The starting design was an 85-residue helical minibinder that lay with its second and third helices against the target, a RuvB C-terminal winged helix domain-containing protein from Thermoprotei.

Target sequence, possibly one domain of the protein: MPCRRSNPLDETGKAILKALNELNKPAGCKEIAEKAGLETRKVMGKIRSLLNNGFIERPEKGRYIITEKGRQAVA

Starting binder sequence: SIRRYFERKFREFMREARGMSKKEAREMFDEMAYSVAEDVIDLHARENAGKESEAEFERDASDLVKEVEDLKKEAKKEFEAYFNN

A model of the two together, with the target as the first chain:
């Protein structure tokens, strides 16, 4: 999947969504990073793009959950 | 400053952690640190709305988290000393 610029569904973004899909519960960035095999700082850097594009939600501070749109993006 | 803000939150955390088990306190320490990182990123986003590309924001956010993670490493030494005495 070539991407010449940042996009929410690059390799990092998809890994985050797959991790949240597997966790199937609200999760913090450290837990997401551990599940996805990513550094936590990379997750925190990408998470806002995923939020802004509707792939995840922030039901409370520090917790994120995948949306239906997000599940479809990694199905 | 990020250091001053982190140190204030860490002191609040240490007061609250006095009655916790070491396992519970360690989990809450991680939560405190990443809550600070989230606050710092949110502030950065507000101050720089419309001034950065998404790629620039991702790099800046990653850099901010690294700064908080370095502060977390320093604070962890004090945290561990408290629960090991």
């Amino acid at each position: 999947m070539p991407c010449r610029r940042s996009n929410p569904l690059d390799e990092t973004g998809k890994a985050i969504l797959k991790a949240l899909n597997e966790l199937n519960k609200p999760a913090g960035c450290k837990e997401i990073a551990e599940k996805a095999g990513l550094e936590t700082r990379k997750v925190m850097g990408k998470i806002r793009s995923l939020l802004n594009n509707g792939f995840i939600e922030r039901p409370e501070k520090g917790r994120y959950i995948i949306t239906e749109k997000g599940r479809q993006a990694v199905a | 400053s990020i250091r001053r803000y982190f140190e204030r939150k860490f002191r609040e955390f240490m007061r609250e952690a006095r009655g916790m088990s070491k396992k519970e306190a360690r989990e809450m320490f991680d939560e405190m640190a990443y809550s600070v990182a989230e606050d710092v990123i949110d502030l950065h986003a507000r101050e720089n709305a419309g001034k950065e590309s998404e790629a620039e924001f991702e790099r800046d956010a990653s850099d901010l988290v690294k700064e908080v993670e370095d502060l977390k490493k320093e604070a962890k030494k004090e945290f561990e000393a408290y629960f090991n005495n």

The binder's Tyr34, Ala37, Ile41 and Val65 gathered around the target's Met44. Around this nonpolar centre, acidic binder side chains formed salt bridges with the target's Lys30, Lys46, Arg48, Arg58, Lys61 and Arg63. Every verdict on binding below came from a prediction of the interface, with structures and outcomes alike computed rather than measured. Each variant was made from, and compared with, the best design up to that point, called the current lead.

## Positions 49 and 72

The first variant had proline in place of Ala49, in a loop, and methionine in place of Lys72, in helix 3. Neither original residue touched the target steadily. Predicted binding improved, and both swaps passed into the current lead. The new residues made no steady contact either, but the binder's Ala55 now rested against target Ser6. Proline may have stiffened the loop before helix 3, although the swaps were not tested separately.

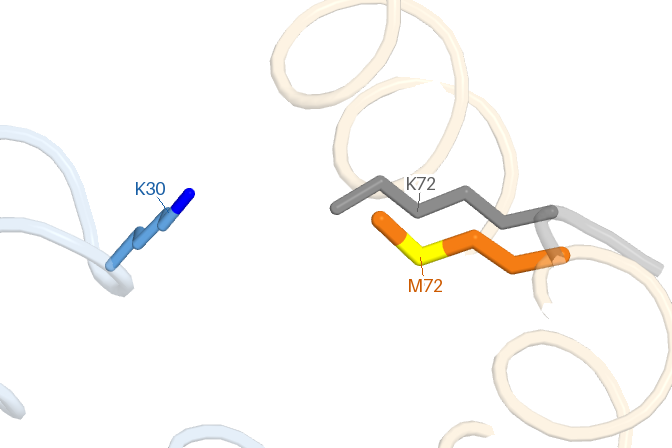
Methionine (orange) in place of Lys72 (gray), with the target's Lys30 in blue. Throughout, dashed lines are the polar contacts of just the one model drawn; the text goes by what most predictions agree on, which may be fewer bonds.

## Positions 54 and 58

Helix 3 received valine in place of Glu54 and methionine in place of Glu58. Glu54 only grazed the target, whereas Glu58 hydrogen-bonded to its Ser6, lay against Gly45 and Lys46, and formed a salt bridge with that lysine. Predicted binding was sharply reduced. No reliable pose emerged, and the loss of Glu58's polar contacts was a plausible cause.

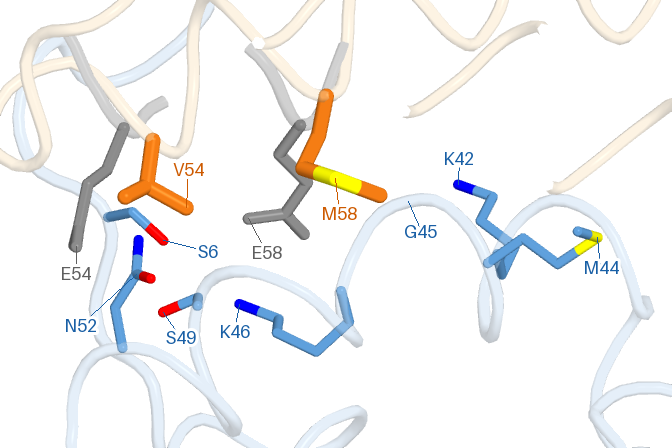
Valine and methionine in place of Glu54 and Glu58, overlaid on the earlier pose, with target Ser6, Lys46 and Ser49.

## Positions 19 and 62

Lysine went in place of Gly19, a helix 1 residue without steady target contact, and glutamine in place of Ser62, which hydrogen-bonded from helix 3 to target Arg41. The pair improved predicted binding and joined the current lead. Lys19 found no lasting partner, while Gln62 lay against target Lys42. Glutamine's longer reach may have helped, as may replacing a flexible glycine within a helix.

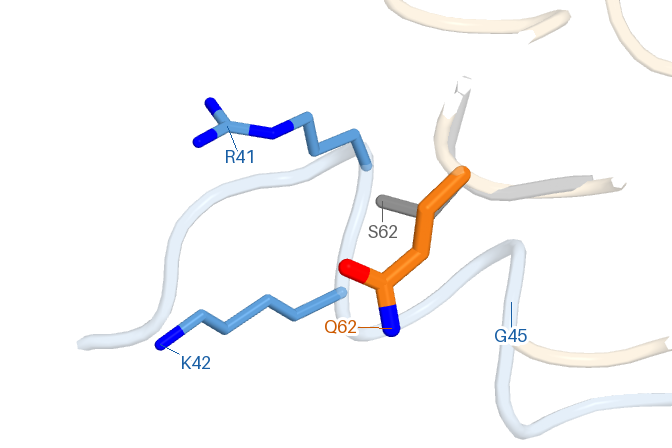
Glutamine in place of Ser62, with target Arg41, Lys42 and Gly45.

## Positions 34 and 62

This variant carried glutamate in place of Tyr34 and methionine in place of Gln62. The tyrosine, on helix 2, covered target Lys30, Thr40 and Met44, and the glutamine touched target Lys42. A large reduction in predicted binding followed. Glu34 hydrogen-bonded to the backbone of target Cys29 and still reached Met44, but left Lys30 and Thr40, while Met62 leaned on target Arg41. The new hydrogen bond probably could not make up for a broad aromatic surface.

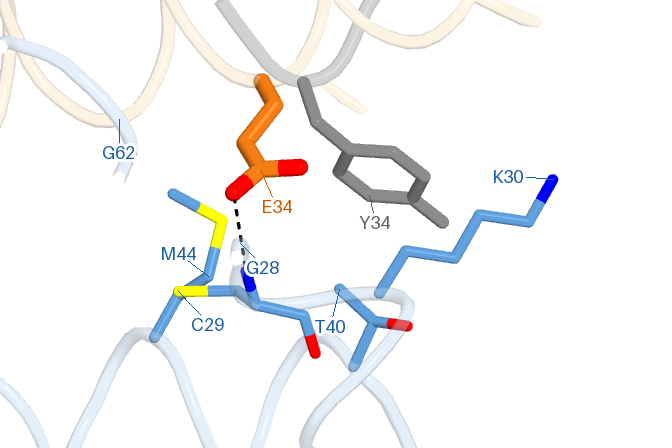
Glutamate in place of Tyr34, with target Cys29, Lys30, Thr40 and Met44.

## Positions 31 and 38

Helix 2 took tryptophan in place of Glu31 and tyrosine in place of Glu38. Glu31 paired with target Arg63. Glu38 touched the target's Met44, formed a salt bridge with Arg58, and hydrogen-bonded to Tyr64 and the Gly62 backbone. Predicted binding was greatly reduced. Both rings found surfaces to lie on, and the Gly62 bond survived, but both salt bridges and the Tyr64 bond vanished. Packing seemed a poor substitute for charge pairing here.

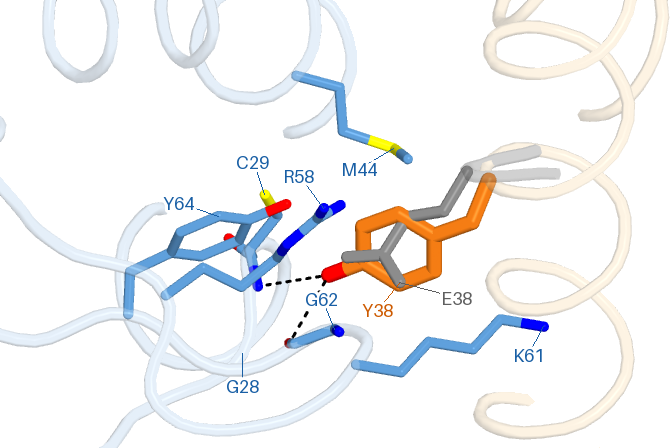
Tyrosine in place of Glu38, with target Cys29, Met44, Arg58, Gly62 and Tyr64.

## Positions 58 and 69

Glutamine stood in place of Glu58, the partner of target Ser6 and Lys46, and aspartate in place of Glu69, which brushed target Thr40 and Arg41 from helix 3. Predicted binding fell steeply. Gln58 kept the Ser6 hydrogen bond but lost the salt bridge and packing. Since glutamine is nearly glutamate's size, the charge probably mattered, despite the target's like-charged Asp10 nearby. The second swap may also have contributed.

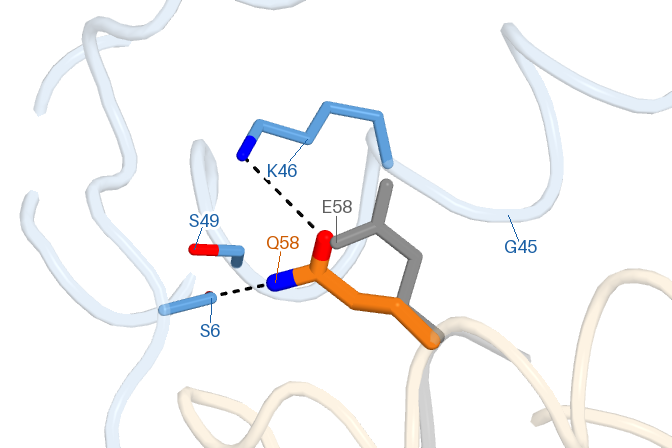
Glutamine in place of Glu58, with target Ser6, Gly45, Lys46 and Ser49.

## Positions 54 and 57

The swaps were phenylalanine in place of Glu54, at the fringe of the interface, and glutamine in place of Phe57, which lay along target Arg48. Predicted binding was reduced. Phe54 met target Ser49, but Gln57 merely skimmed target Asn52. An aromatic face suits the flat end of an arginine, and a ring one helical turn away apparently did not compensate.

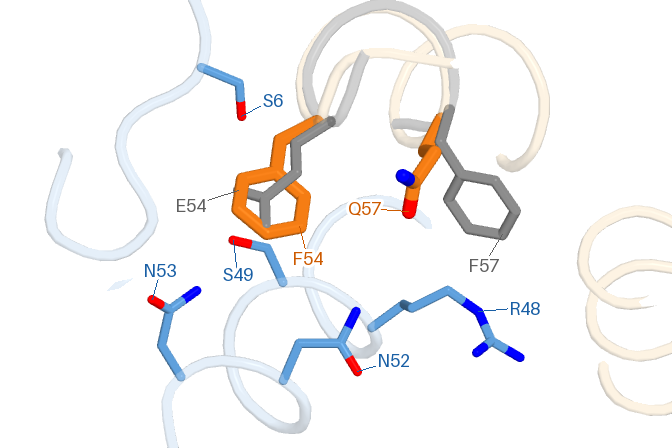
Phenylalanine and glutamine in place of Glu54 and Phe57, with target Arg48, Ser49 and Asn52.

## Positions 57 and 58

Asparagine in place of Phe57 and serine in place of Glu58 altered the neighbours that engaged target Arg48 and Lys46. Together they strongly reduced predicted binding. Asn57 had no steady contact, and Ser58 made only a hydrogen bond to the backbone of target Gly45. Losing the ring and the charge at once probably loosened this stretch of helix 3 from the target.

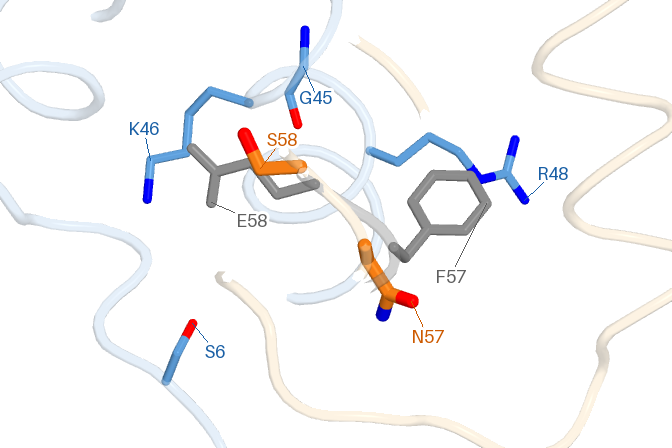
Asparagine and serine in place of Phe57 and Glu58, with target Ser6, Gly45, Lys46 and Arg48.

## Positions 37 and 39

On helix 2, arginine went in place of Ala37, which sat against target Met44, and leucine in place of Asp39, which paired with target Lys61. Predicted binding was much reduced, and the binder could not be placed with confidence. A long, positive side chain may have crowded the centre of an already basic site, while leucine could form no salt bridge.

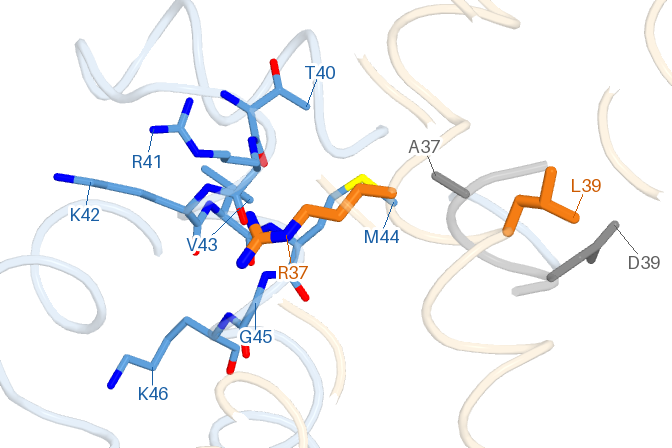
Arginine and leucine in place of Ala37 and Asp39, overlaid on the earlier pose, with target Thr40 through Lys46.

## Positions 30 and 35

Tryptophan appeared in place of both Asp30, which formed a salt bridge with target Lys30, and Ser35, which hydrogen-bonded to target Lys61. The result was reduced predicted binding. Each ring lay against the same lysine as its predecessor, without the polar bond. These helix 2 positions seemed to have room for bulk but to prefer polar groups.

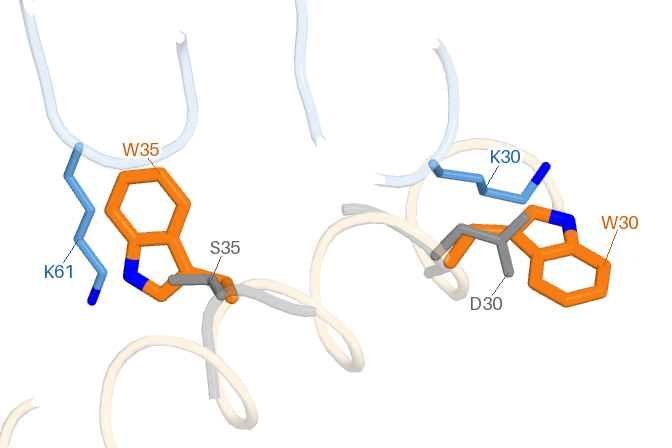
Tryptophans in place of Asp30 and Ser35, with target Lys30 and Lys61.

## Positions 42 and 58

Leucine in place of Asp42 came with lysine in place of Glu58. Asp42 bridged from helix 2 to target Arg48 and Arg58, and Glu58 paired with target Lys46. Predicted binding dropped heavily, leaving no dependable pose. Removing two acids, and setting a positive charge opposite a lysine, likely broke the charge match on both helices.

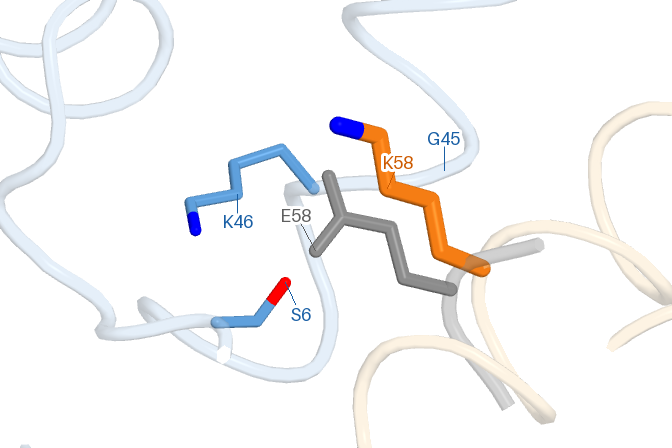
Lysine in place of Glu58, with target Ser6, Gly45 and Lys46.

## Positions 30 and 62

Glutamate went in place of Asp30, which lay against target Lys30 and paired with its charge, and alanine in place of Gln62, which touched target Lys42. The reduction in predicted binding was large. Glu30 kept the salt bridge without the close packing, and Ala62 touched target Arg41 instead of Lys42. These modest contact changes did not readily explain so large an effect.

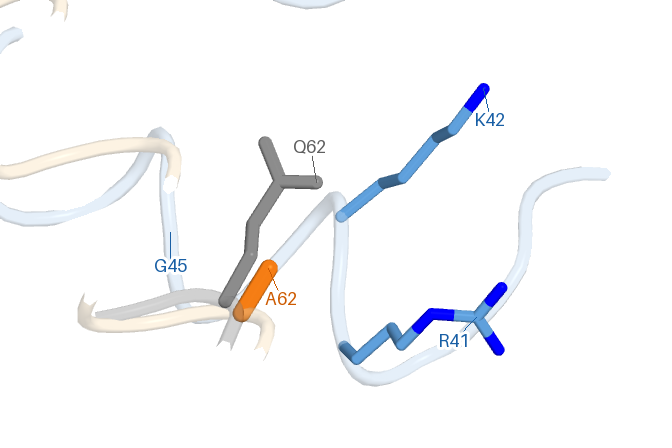
Alanine in place of Gln62, with target Arg41, Lys42 and Gly45.

## Positions 41 and 69

This variant had phenylalanine in place of Ile41, which pressed on target Met44 from helix 2, and aspartate in place of the peripheral Glu69. Predicted binding was severely reduced, with no trustworthy placement of the binder. The rigid ring may not have fitted beside Met44, though Asp69 had also featured in an earlier large loss and could have shared the blame.

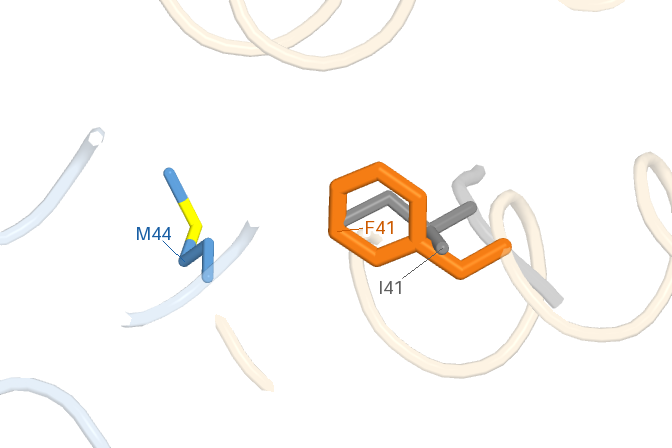
Phenylalanine in place of Ile41, with target Met44.

## Positions 38 and 65

Serine stood in place of Glu38, the link to target Arg58, Gly62 and Tyr64, and aspartate in place of Val65, which rested on target Arg41 and Met44. The swaps greatly reduced predicted binding, and the pose became uncertain. Serine was probably too short to maintain the polar network, while aspartate would have brought charge to the nonpolar centre.

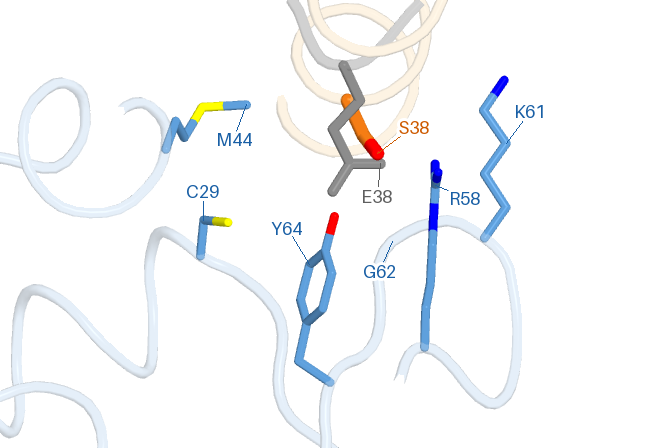
Serine in place of Glu38, overlaid on the earlier pose, with target Met44, Arg58, Gly62 and Tyr64.

## Positions 34 and 35

Glutamate in place of Tyr34, the cover over target Lys30, Thr40 and Met44, was combined with aspartate in place of Ser35, the hydrogen-bond partner of target Lys61. Predicted binding was sharply reduced. Glu34 again turned to target Cys29, and Asp35 touched Lys61 without a salt bridge. Both variants lacking the tyrosine had fared badly, suggesting that extra acid could not replace the ring even on a basic target.

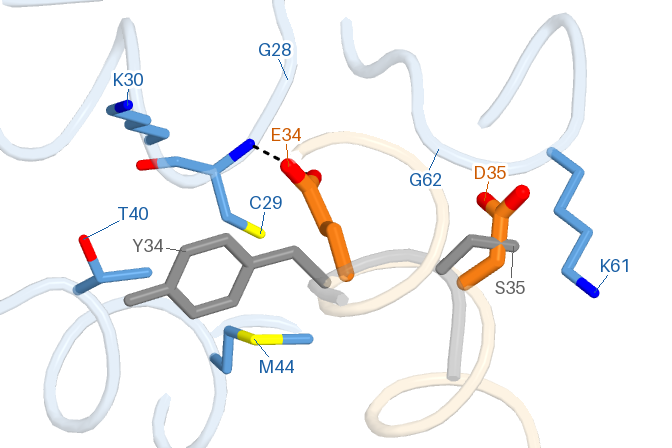
Glutamate and aspartate in place of Tyr34 and Ser35, with target Cys29, Lys30, Met44 and Lys61.

## Positions 38 and 55

Tyrosine went in place of Glu38, with its bonds to target Arg58, Gly62 and Tyr64, and serine in place of Ala55, which nestled against target Arg5 and Ser6. Predicted binding fell far below that of the current lead. Tyr38 lay on target Met44 and Arg58 without polar bonds, and Ser55 made no steady contact. The binder's Tyr34 and Ala37 also lost touch with Met44, so the added ring may have disturbed the central packing.

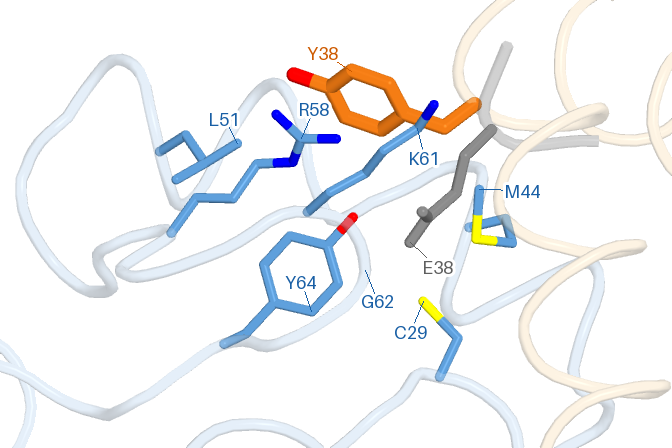
Tyrosine in place of Glu38, with target Met44, Arg58, Gly62 and Tyr64.

## Positions 19 and 65

Glycine returned in place of Lys19, which had no steady target contact, and alanine went in place of Val65, which touched target Arg41 and Met44. Predicted binding was essentially unchanged, and the current lead was retained. Ala65 kept both contacts, so a smaller nonpolar residue appeared sufficient. The result also hinted that Gln62 had mattered more than Lys19 in their joint gain.

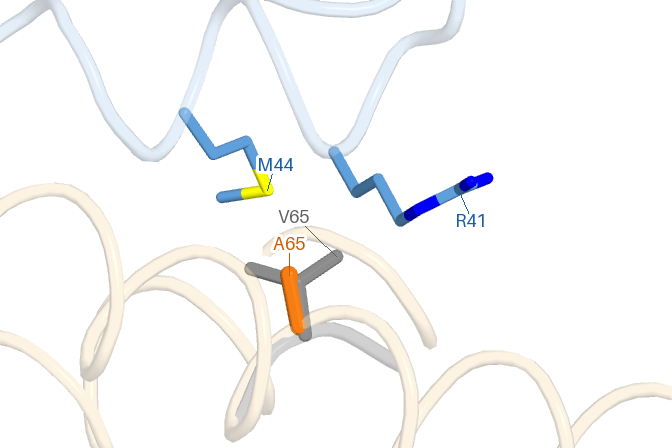
Alanine in place of Val65, with target Arg41 and Met44.

## The resulting design

The best design carried Lys19, Pro49, Gln62 and Met72, and its predicted binding was greatly improved over the start, with a confidently modelled interface.

Final binder sequence: SIRRYFERKFREFMREARKMSKKEAREMFDEMAYSVAEDVIDLHARENPGKESEAEFERDAQDLVKEVEDLMKEAKKEFEAYFNN

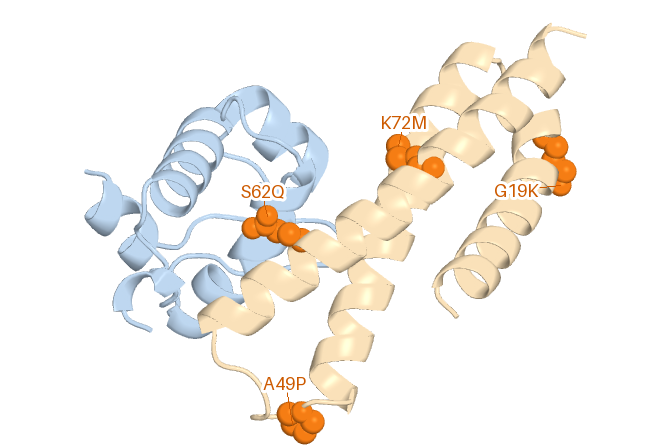
The final complex, with the target pale blue, the binder pale orange and the side chains changed from the start as orange spheres.

The predictions favored a snug nonpolar centre around target Met44: an aromatic ring at binder position 34, a small residue at 37, an aliphatic one at 41, and valine or alanine at 65. Around it they favored acids facing the target's lysines and arginines, most clearly the binder's Glu38 and Glu58, supported by Asp30, Glu31, Asp39 and Asp42. The binder's Ser35, Ala55, Phe57 and Gln62 completed the surface.

Because swaps came in pairs, each single-position preference remained an inference. The changes to avoid were removing or reversing the paired acids, giving up the aromatic contacts, and adding bulk or charge beside target Met44. The predicted gains came from swaps at the edge of the interface or outside it, which left the centre and its salt bridges intact.